Designing a nanobody against a UxaA family hydrolase

How does a protein grip a mostly helical surface where oily side chains lie among charged and polar ones? That is the problem at this site on a bacterial UxaA family hydrolase. Covering phenylalanine and methionine can be favourable, but covering their glutamate, lysine and glutamine neighbours strips away water at a cost.

The target sequence is: MNDLITSKNNSLGSGYLRADGRKGIRNIVLIVYLVECARHVAQKIALQFDEQQVQMIGFSGCYPNSYAERMMHSLCTQPNVGAVLLVSLGCESFNGSSLLKHVEASNRPVKLVGIQQTGGTKMAIEEGKQFITFALAQLDQVP

The starting nanobody is: QVQLQESGGGLVQPGGSLRLSCAASGTISSRRSYGWYRQAPGKERELVASIYPGDFTNYAESVEGRFTISRDNVKNTLYLQMNSLKPEDTAMYYCRDQNSQSWGQGTQVTVSS

Every structure and effect on binding described here comes from computation, not experiment. Numbering runs sequentially along each chain and follows no antibody convention. Each variant is made from, and compared with, the best design so far, which we call the template.

1. In the binder's CDR2 loop, Y52 rests against target Q130, F131 and F134 and hydrogen-bonds to the F131 backbone. What does Y to N at position 52 do to recognition of the target? Predicted recognition suffers, and the template stays. No reliable binding geometry emerges, but a reasonable inference is that a small amide cannot replace a broad ring beside the target's phenylalanines.

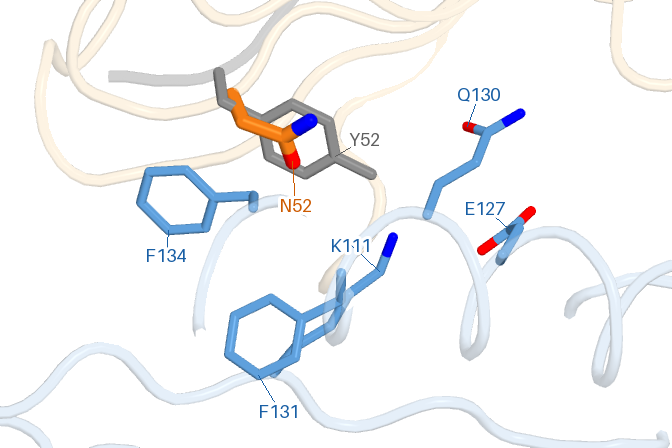
Y to N at binder position 52, with the old side chain in gray, the new one in orange and target residues, including Q130, F131 and F134, in blue. In every panel, a dashed line is a polar contact in that particular model; the description keeps to bonds found in a majority of the models.

2. Y to V at position 52 exchanges that same ring for a branched hydrocarbon. How would you characterise the outcome? Modelled binding is severely impaired, and the mutation is dropped. The nanobody cannot be placed with confidence, though the result suggests that being hydrophobic is not enough here: valine probably lacks the reach and the flat face.

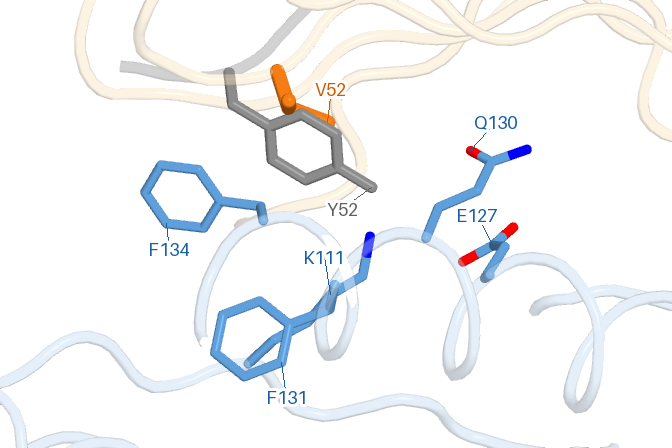
Y to V at binder position 52, beside target Q130, F131 and F134.

3. Now take Y to R at position 52, which swaps the ring lying on target F131 and F134 for a long, positive side chain. What effect should we expect? It is expected to diminish binding greatly, so tyrosine stays. There is no dependable structure to inspect, but a charge is probably costly to bury against these nonpolar rings.

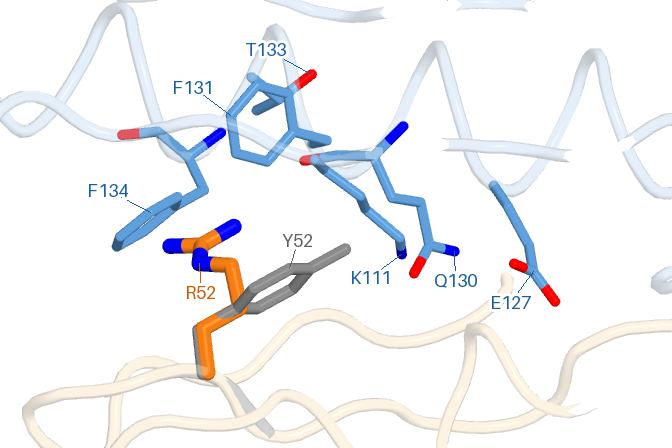
Y to R at binder position 52, laid onto the template's pose, with target K111, E127, F131 and F134.

4. This variant combines D to N at position 55, F to R at 56 and N to T at 58, all in CDR2, with Q to E at 101 in CDR3. In the template, D55 has no lasting contact, F56 lies on target F134 and A137, N58 meets target Q130, and Q101 meets target Q117. Is there a binding penalty? Yes, a penalty is predicted, and none of these mutations is kept. The docking is uncertain. Losing the ring at 56 is a plausible cause, but we cannot separate it from the other changes.

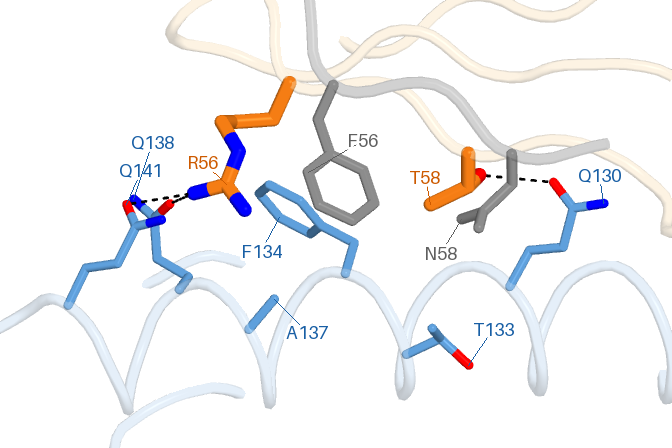
F to R at binder position 56 and N to T at 58, near target Q130, T133, F134 and A137.

5. Y to F at position 52 removes the hydroxyl from the ring that contacts target Q130, F131 and F134, and with it the hydrogen bond to the F131 backbone. Is that likely to strengthen binding? Yes, the predicted gain is large, and this variant becomes the template. F52 keeps the same packing partners, and binder P53 now settles against target F134. Perhaps the hydroxyl costs more to bury than its bond repays, or its removal lets the loop sit more snugly.

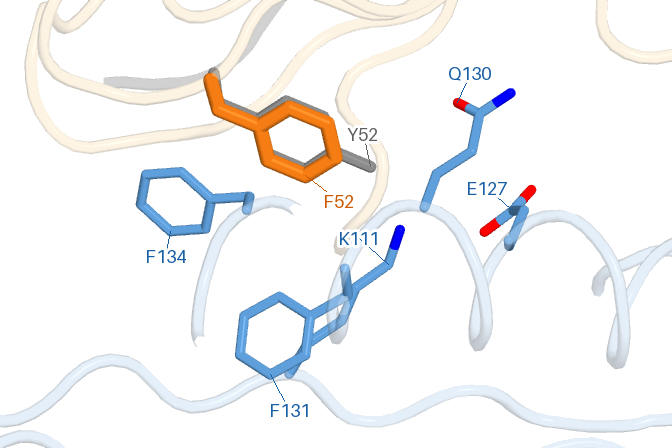
Y to F at binder position 52, with target Q130, F131 and F134.

6. In the new template, binder F56 covers target T133, F134 and A137. True or false: with F to H at position 56, the nanobody binds less well? True, according to the prediction, so F56 remains. Histidine still touches F134 and adds a hydrogen bond to target Q138, but gives up T133 and A137. The new bond apparently does not make up for a smaller, more polar ring.

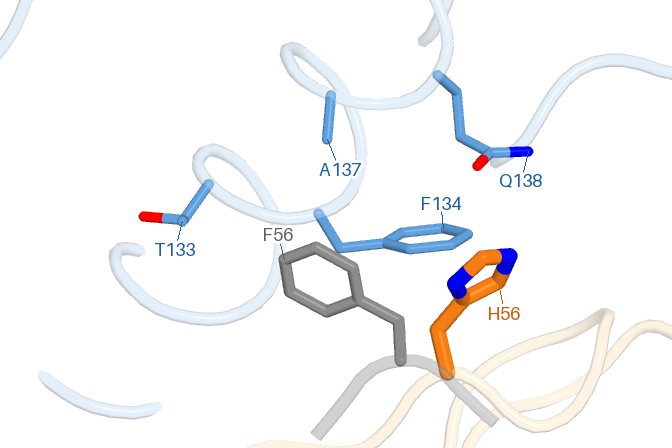
F to H at binder position 56, with target T133, F134, A137 and Q138.

7. P53, in the binder's CDR2, leans on target F134. How does P to E at position 53 affect recognition? Computed recognition looks essentially the same, and the template keeps proline. Glutamate also lies against F134, which suggests that this contact does not depend on proline's particular shape.

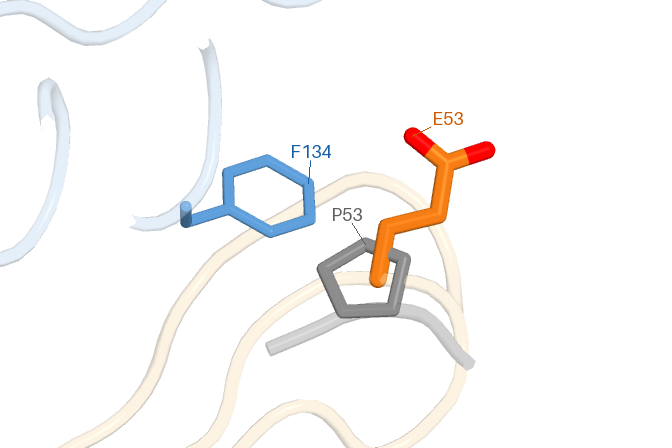
P to E at binder position 53, beside target F134.

8. F to M at position 56 puts a flexible, nonpolar chain where the ring spans target T133, F134 and A137. How would you describe the result? Predicted binding is badly impaired, and the variant is set aside. Methionine holds on to F134 alone. It probably offers less flat surface than the ring and loses more freedom on binding.

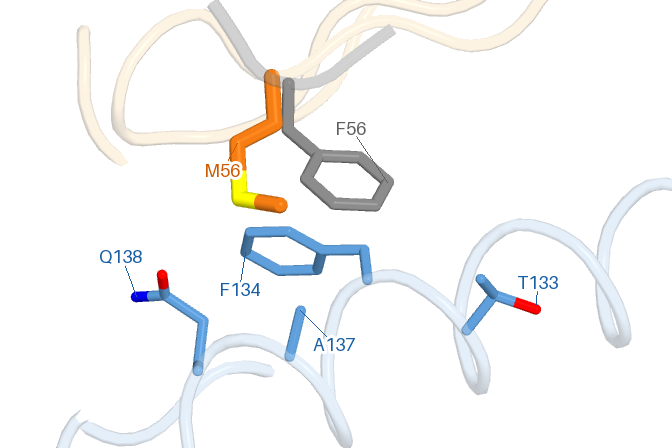
F to M at binder position 56, near target T133, F134 and A137.

9. What should we expect from F to L at position 56, which offers the same target patch a branched hydrophobic side chain? Binding is expected to fall sharply, and the template is unchanged. No trustworthy arrangement of the complex is found. Since leucine and methionine both fare worse than histidine, a flat ring seems to matter more here than oiliness alone.

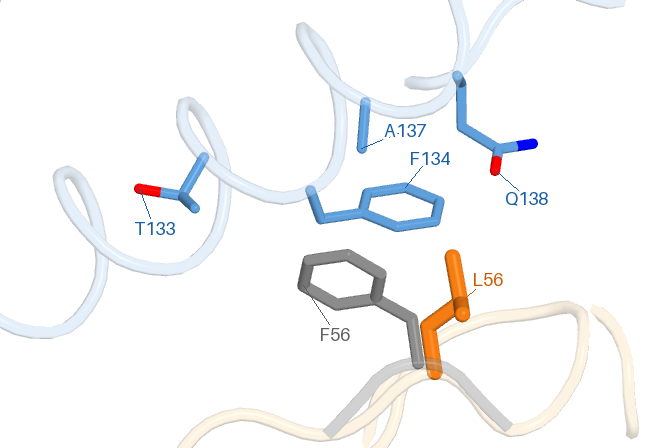
F to L at binder position 56, near target T133, F134 and A137.

10. In CDR3, binder R96 forms a salt bridge with target E127. Does R to A at position 96 carry a penalty? It does in the prediction, so arginine is retained. Alanine makes no persistent contact with the target, and the likely cost is that E127 loses its positive partner.

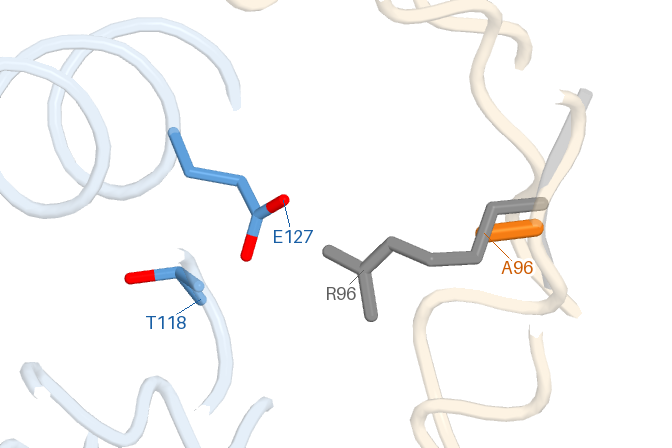
R to A at binder position 96, with target T118 and E127.

11. Also in CDR3, binder Q98 lies against target K111 and hydrogen-bonds to it. Is Q to R at position 98 likely to tighten binding? No, it is predicted to weaken it greatly, and glutamine stays. The modelled complex is too uncertain to show new contacts, but arginine would plausibly repel the lysine, whereas glutamine can accept a hydrogen bond from it.

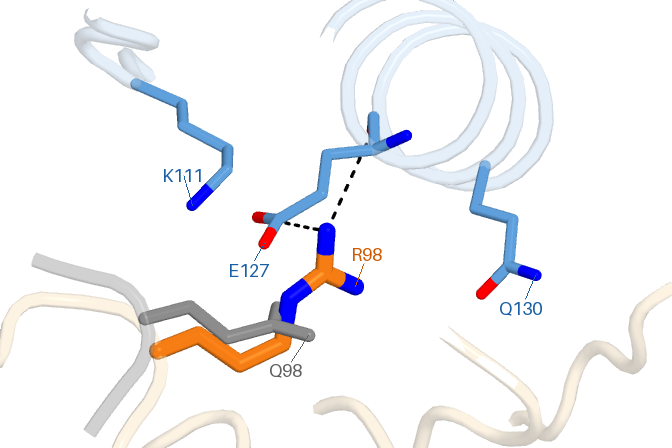
Q to R at binder position 98, with target K111, E127 and Q130.

12. Back in CDR2, binder N58 sits against target Q130. True or false: N to V at position 58 loosens the hold on the target? False; modelled binding improves, and this becomes the template. Valine keeps Q130 and also reaches target T133, while binder S50 gains a backbone hydrogen bond with Q130. A compact nonpolar side chain probably suits the carbon-bearing parts of these polar target residues.

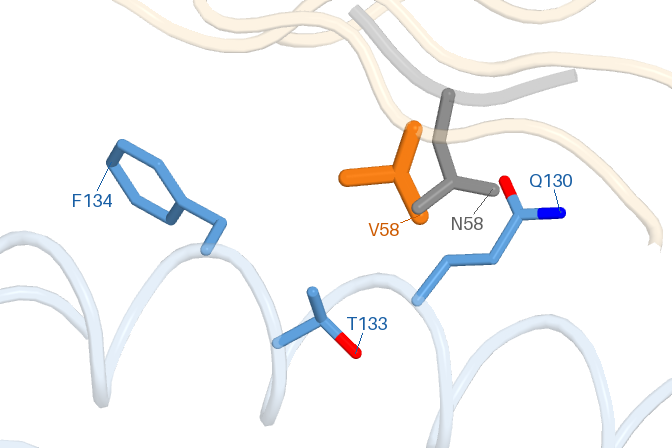
N to V at binder position 58, with target Q130, T133 and F134.

13. Consider S to V at position 33 in CDR1, F to Y at 56 in CDR2, and N to D at 99 and Q to T at 101 in CDR3. S33 and N99 have no stable contacts, F56 covers target T133, F134 and A137, and Q101 rests on target Q117. What happens to recognition? It is predicted to improve, and all four mutations enter the template. Y56 retains F134 and A137, V33 just grazes target K111, and D99 and T101 only brush Q117. Backbone hydrogen bonds appear between binder L47 and target E126, and between binder Q98 and Q117. Against that, binder P53 leaves F134, and binder E46 comes near the similarly negative E126. The interface may be settling differently as a whole, and no single mutation can take the credit.

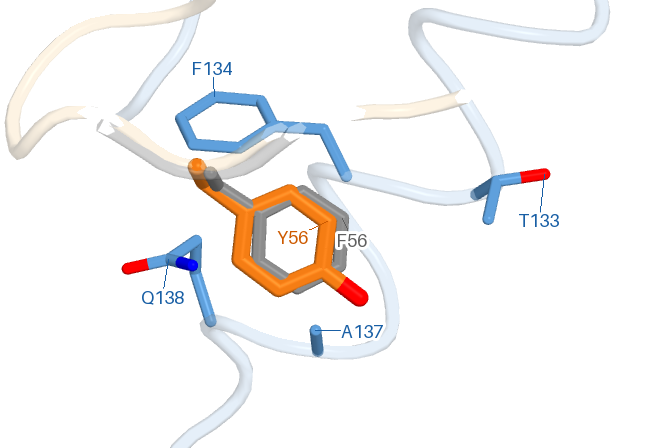
F to Y at binder position 56, with target T133, F134, A137 and Q138.

14. S100, in the binder's CDR3, makes a backbone hydrogen bond with target Q117. How would you judge S to D at position 100? Computed binding is about unchanged, and serine is kept. Aspartate makes only glancing contact with Q117, while binder T101 now presses against that residue, so the loss and the gain may cancel.

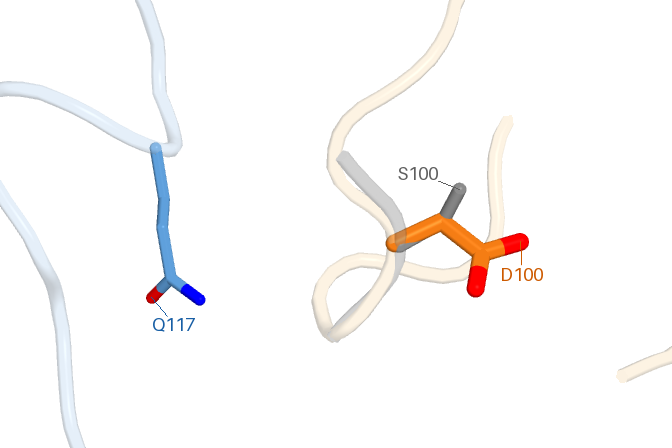
S to D at binder position 100, beside target Q117.

15. Next come F to Y at position 52, Y to F at 56 and Y to D at 59 in CDR2, with D to N at 99 in CDR3. F52 contacts target Q130, F131 and F134, and Y56 contacts F134 and A137, while Y59 skims Q130 and D99 skims Q117. What is the expected effect? Binding is expected to diminish, so the template stands. Both rings keep their partners, Y52 regains its bond to the F131 backbone, D59 grazes target E126 and Q130, and N99 has no steady contact. Binder W103 meets target M123 and binder E46 parts from E126, but the backbone bonds of binder L47 and Q98 disappear. The restored hydroxyl at 52 is a suspect, given variant 5, though it is not isolated here.

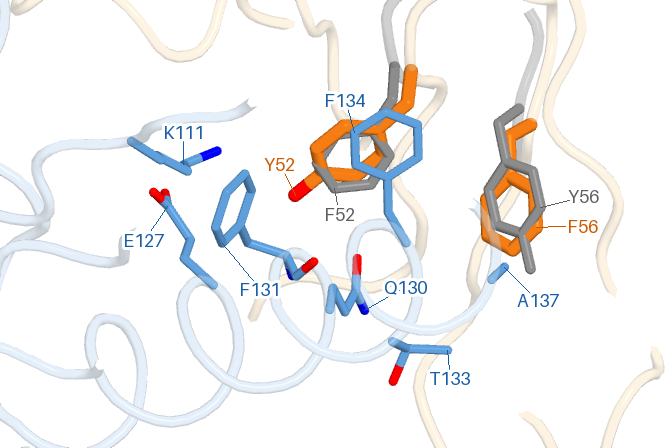
F to Y at binder position 52 and Y to F at 56, with target Q130, F131, F134 and A137.

16. Suppose we make F to D at position 52, Y to T at 56, Y to I at 59 and S to Y at 100. These replace the CDR2 rings on target F134, a light touch on target Q130, and the CDR3 serine bonded to target Q117. Is there any cost? Yes, a heavy one is predicted, and the variant is discarded. No convincing placement is found. Removing the rings at 52 and 56 is the likeliest cause, judging by the single mutations, although the other changes may contribute.

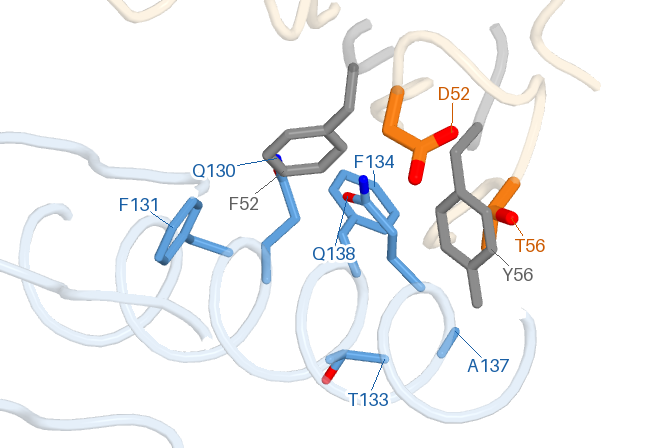
F to D at binder position 52 and Y to T at 56, with target Q130, F131, F134 and A137.

The best design overall is variant 13, which differs from the start by carrying V33, F52, Y56, V58, D99 and T101. It is predicted to bind far better than the starting nanobody, and its interface is modelled with confidence.

Its sequence is: QVQLQESGGGLVQPGGSLRLSCAASGTISSRRVYGWYRQAPGKERELVASIFPGDYTVYAESVEGRFTISRDNVKNTLYLQMNSLKPEDTAMYYCRDQDSTSWGQGTQVTVSS

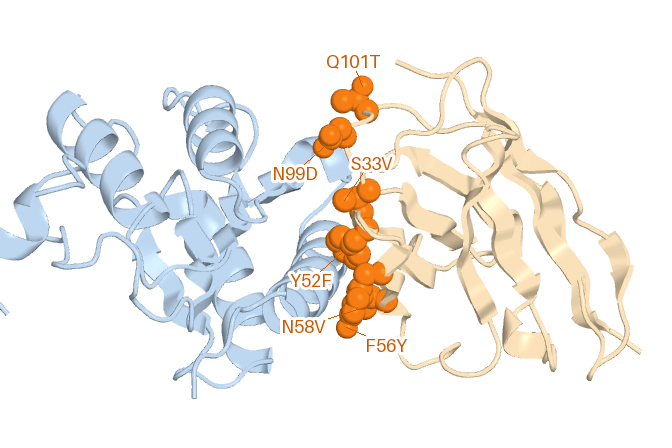
The whole final complex, with the target in pale blue, the binder in pale orange and the side chains that differ from the start as orange spheres.

So what does this target want? The predictions favour aromatic rings at binder positions 52 and 56, both against target F134. Phenylalanine is the best residue tried at 52. At 56, phenylalanine serves well and tyrosine appears compatible, though it is tested only alongside other mutations. Valine is favoured at 58, against target Q130 and T133.

Around this core, the predictions favour matched polar partners: binder R96 for target E127, and binder Q98 for target K111. The binder's Y37, E44, R45, L47 and S50 contact the target helix from K122 to Q130, but their preferences are untested. Positions 53 and 100 each accept an acidic residue without predicted gain. The changes to avoid, on this computed evidence, are replacing either ring with a small, aliphatic or charged side chain, trading ring packing for a hydrogen bond, removing the salt bridge, and placing a positive charge at 98, opposite target K111.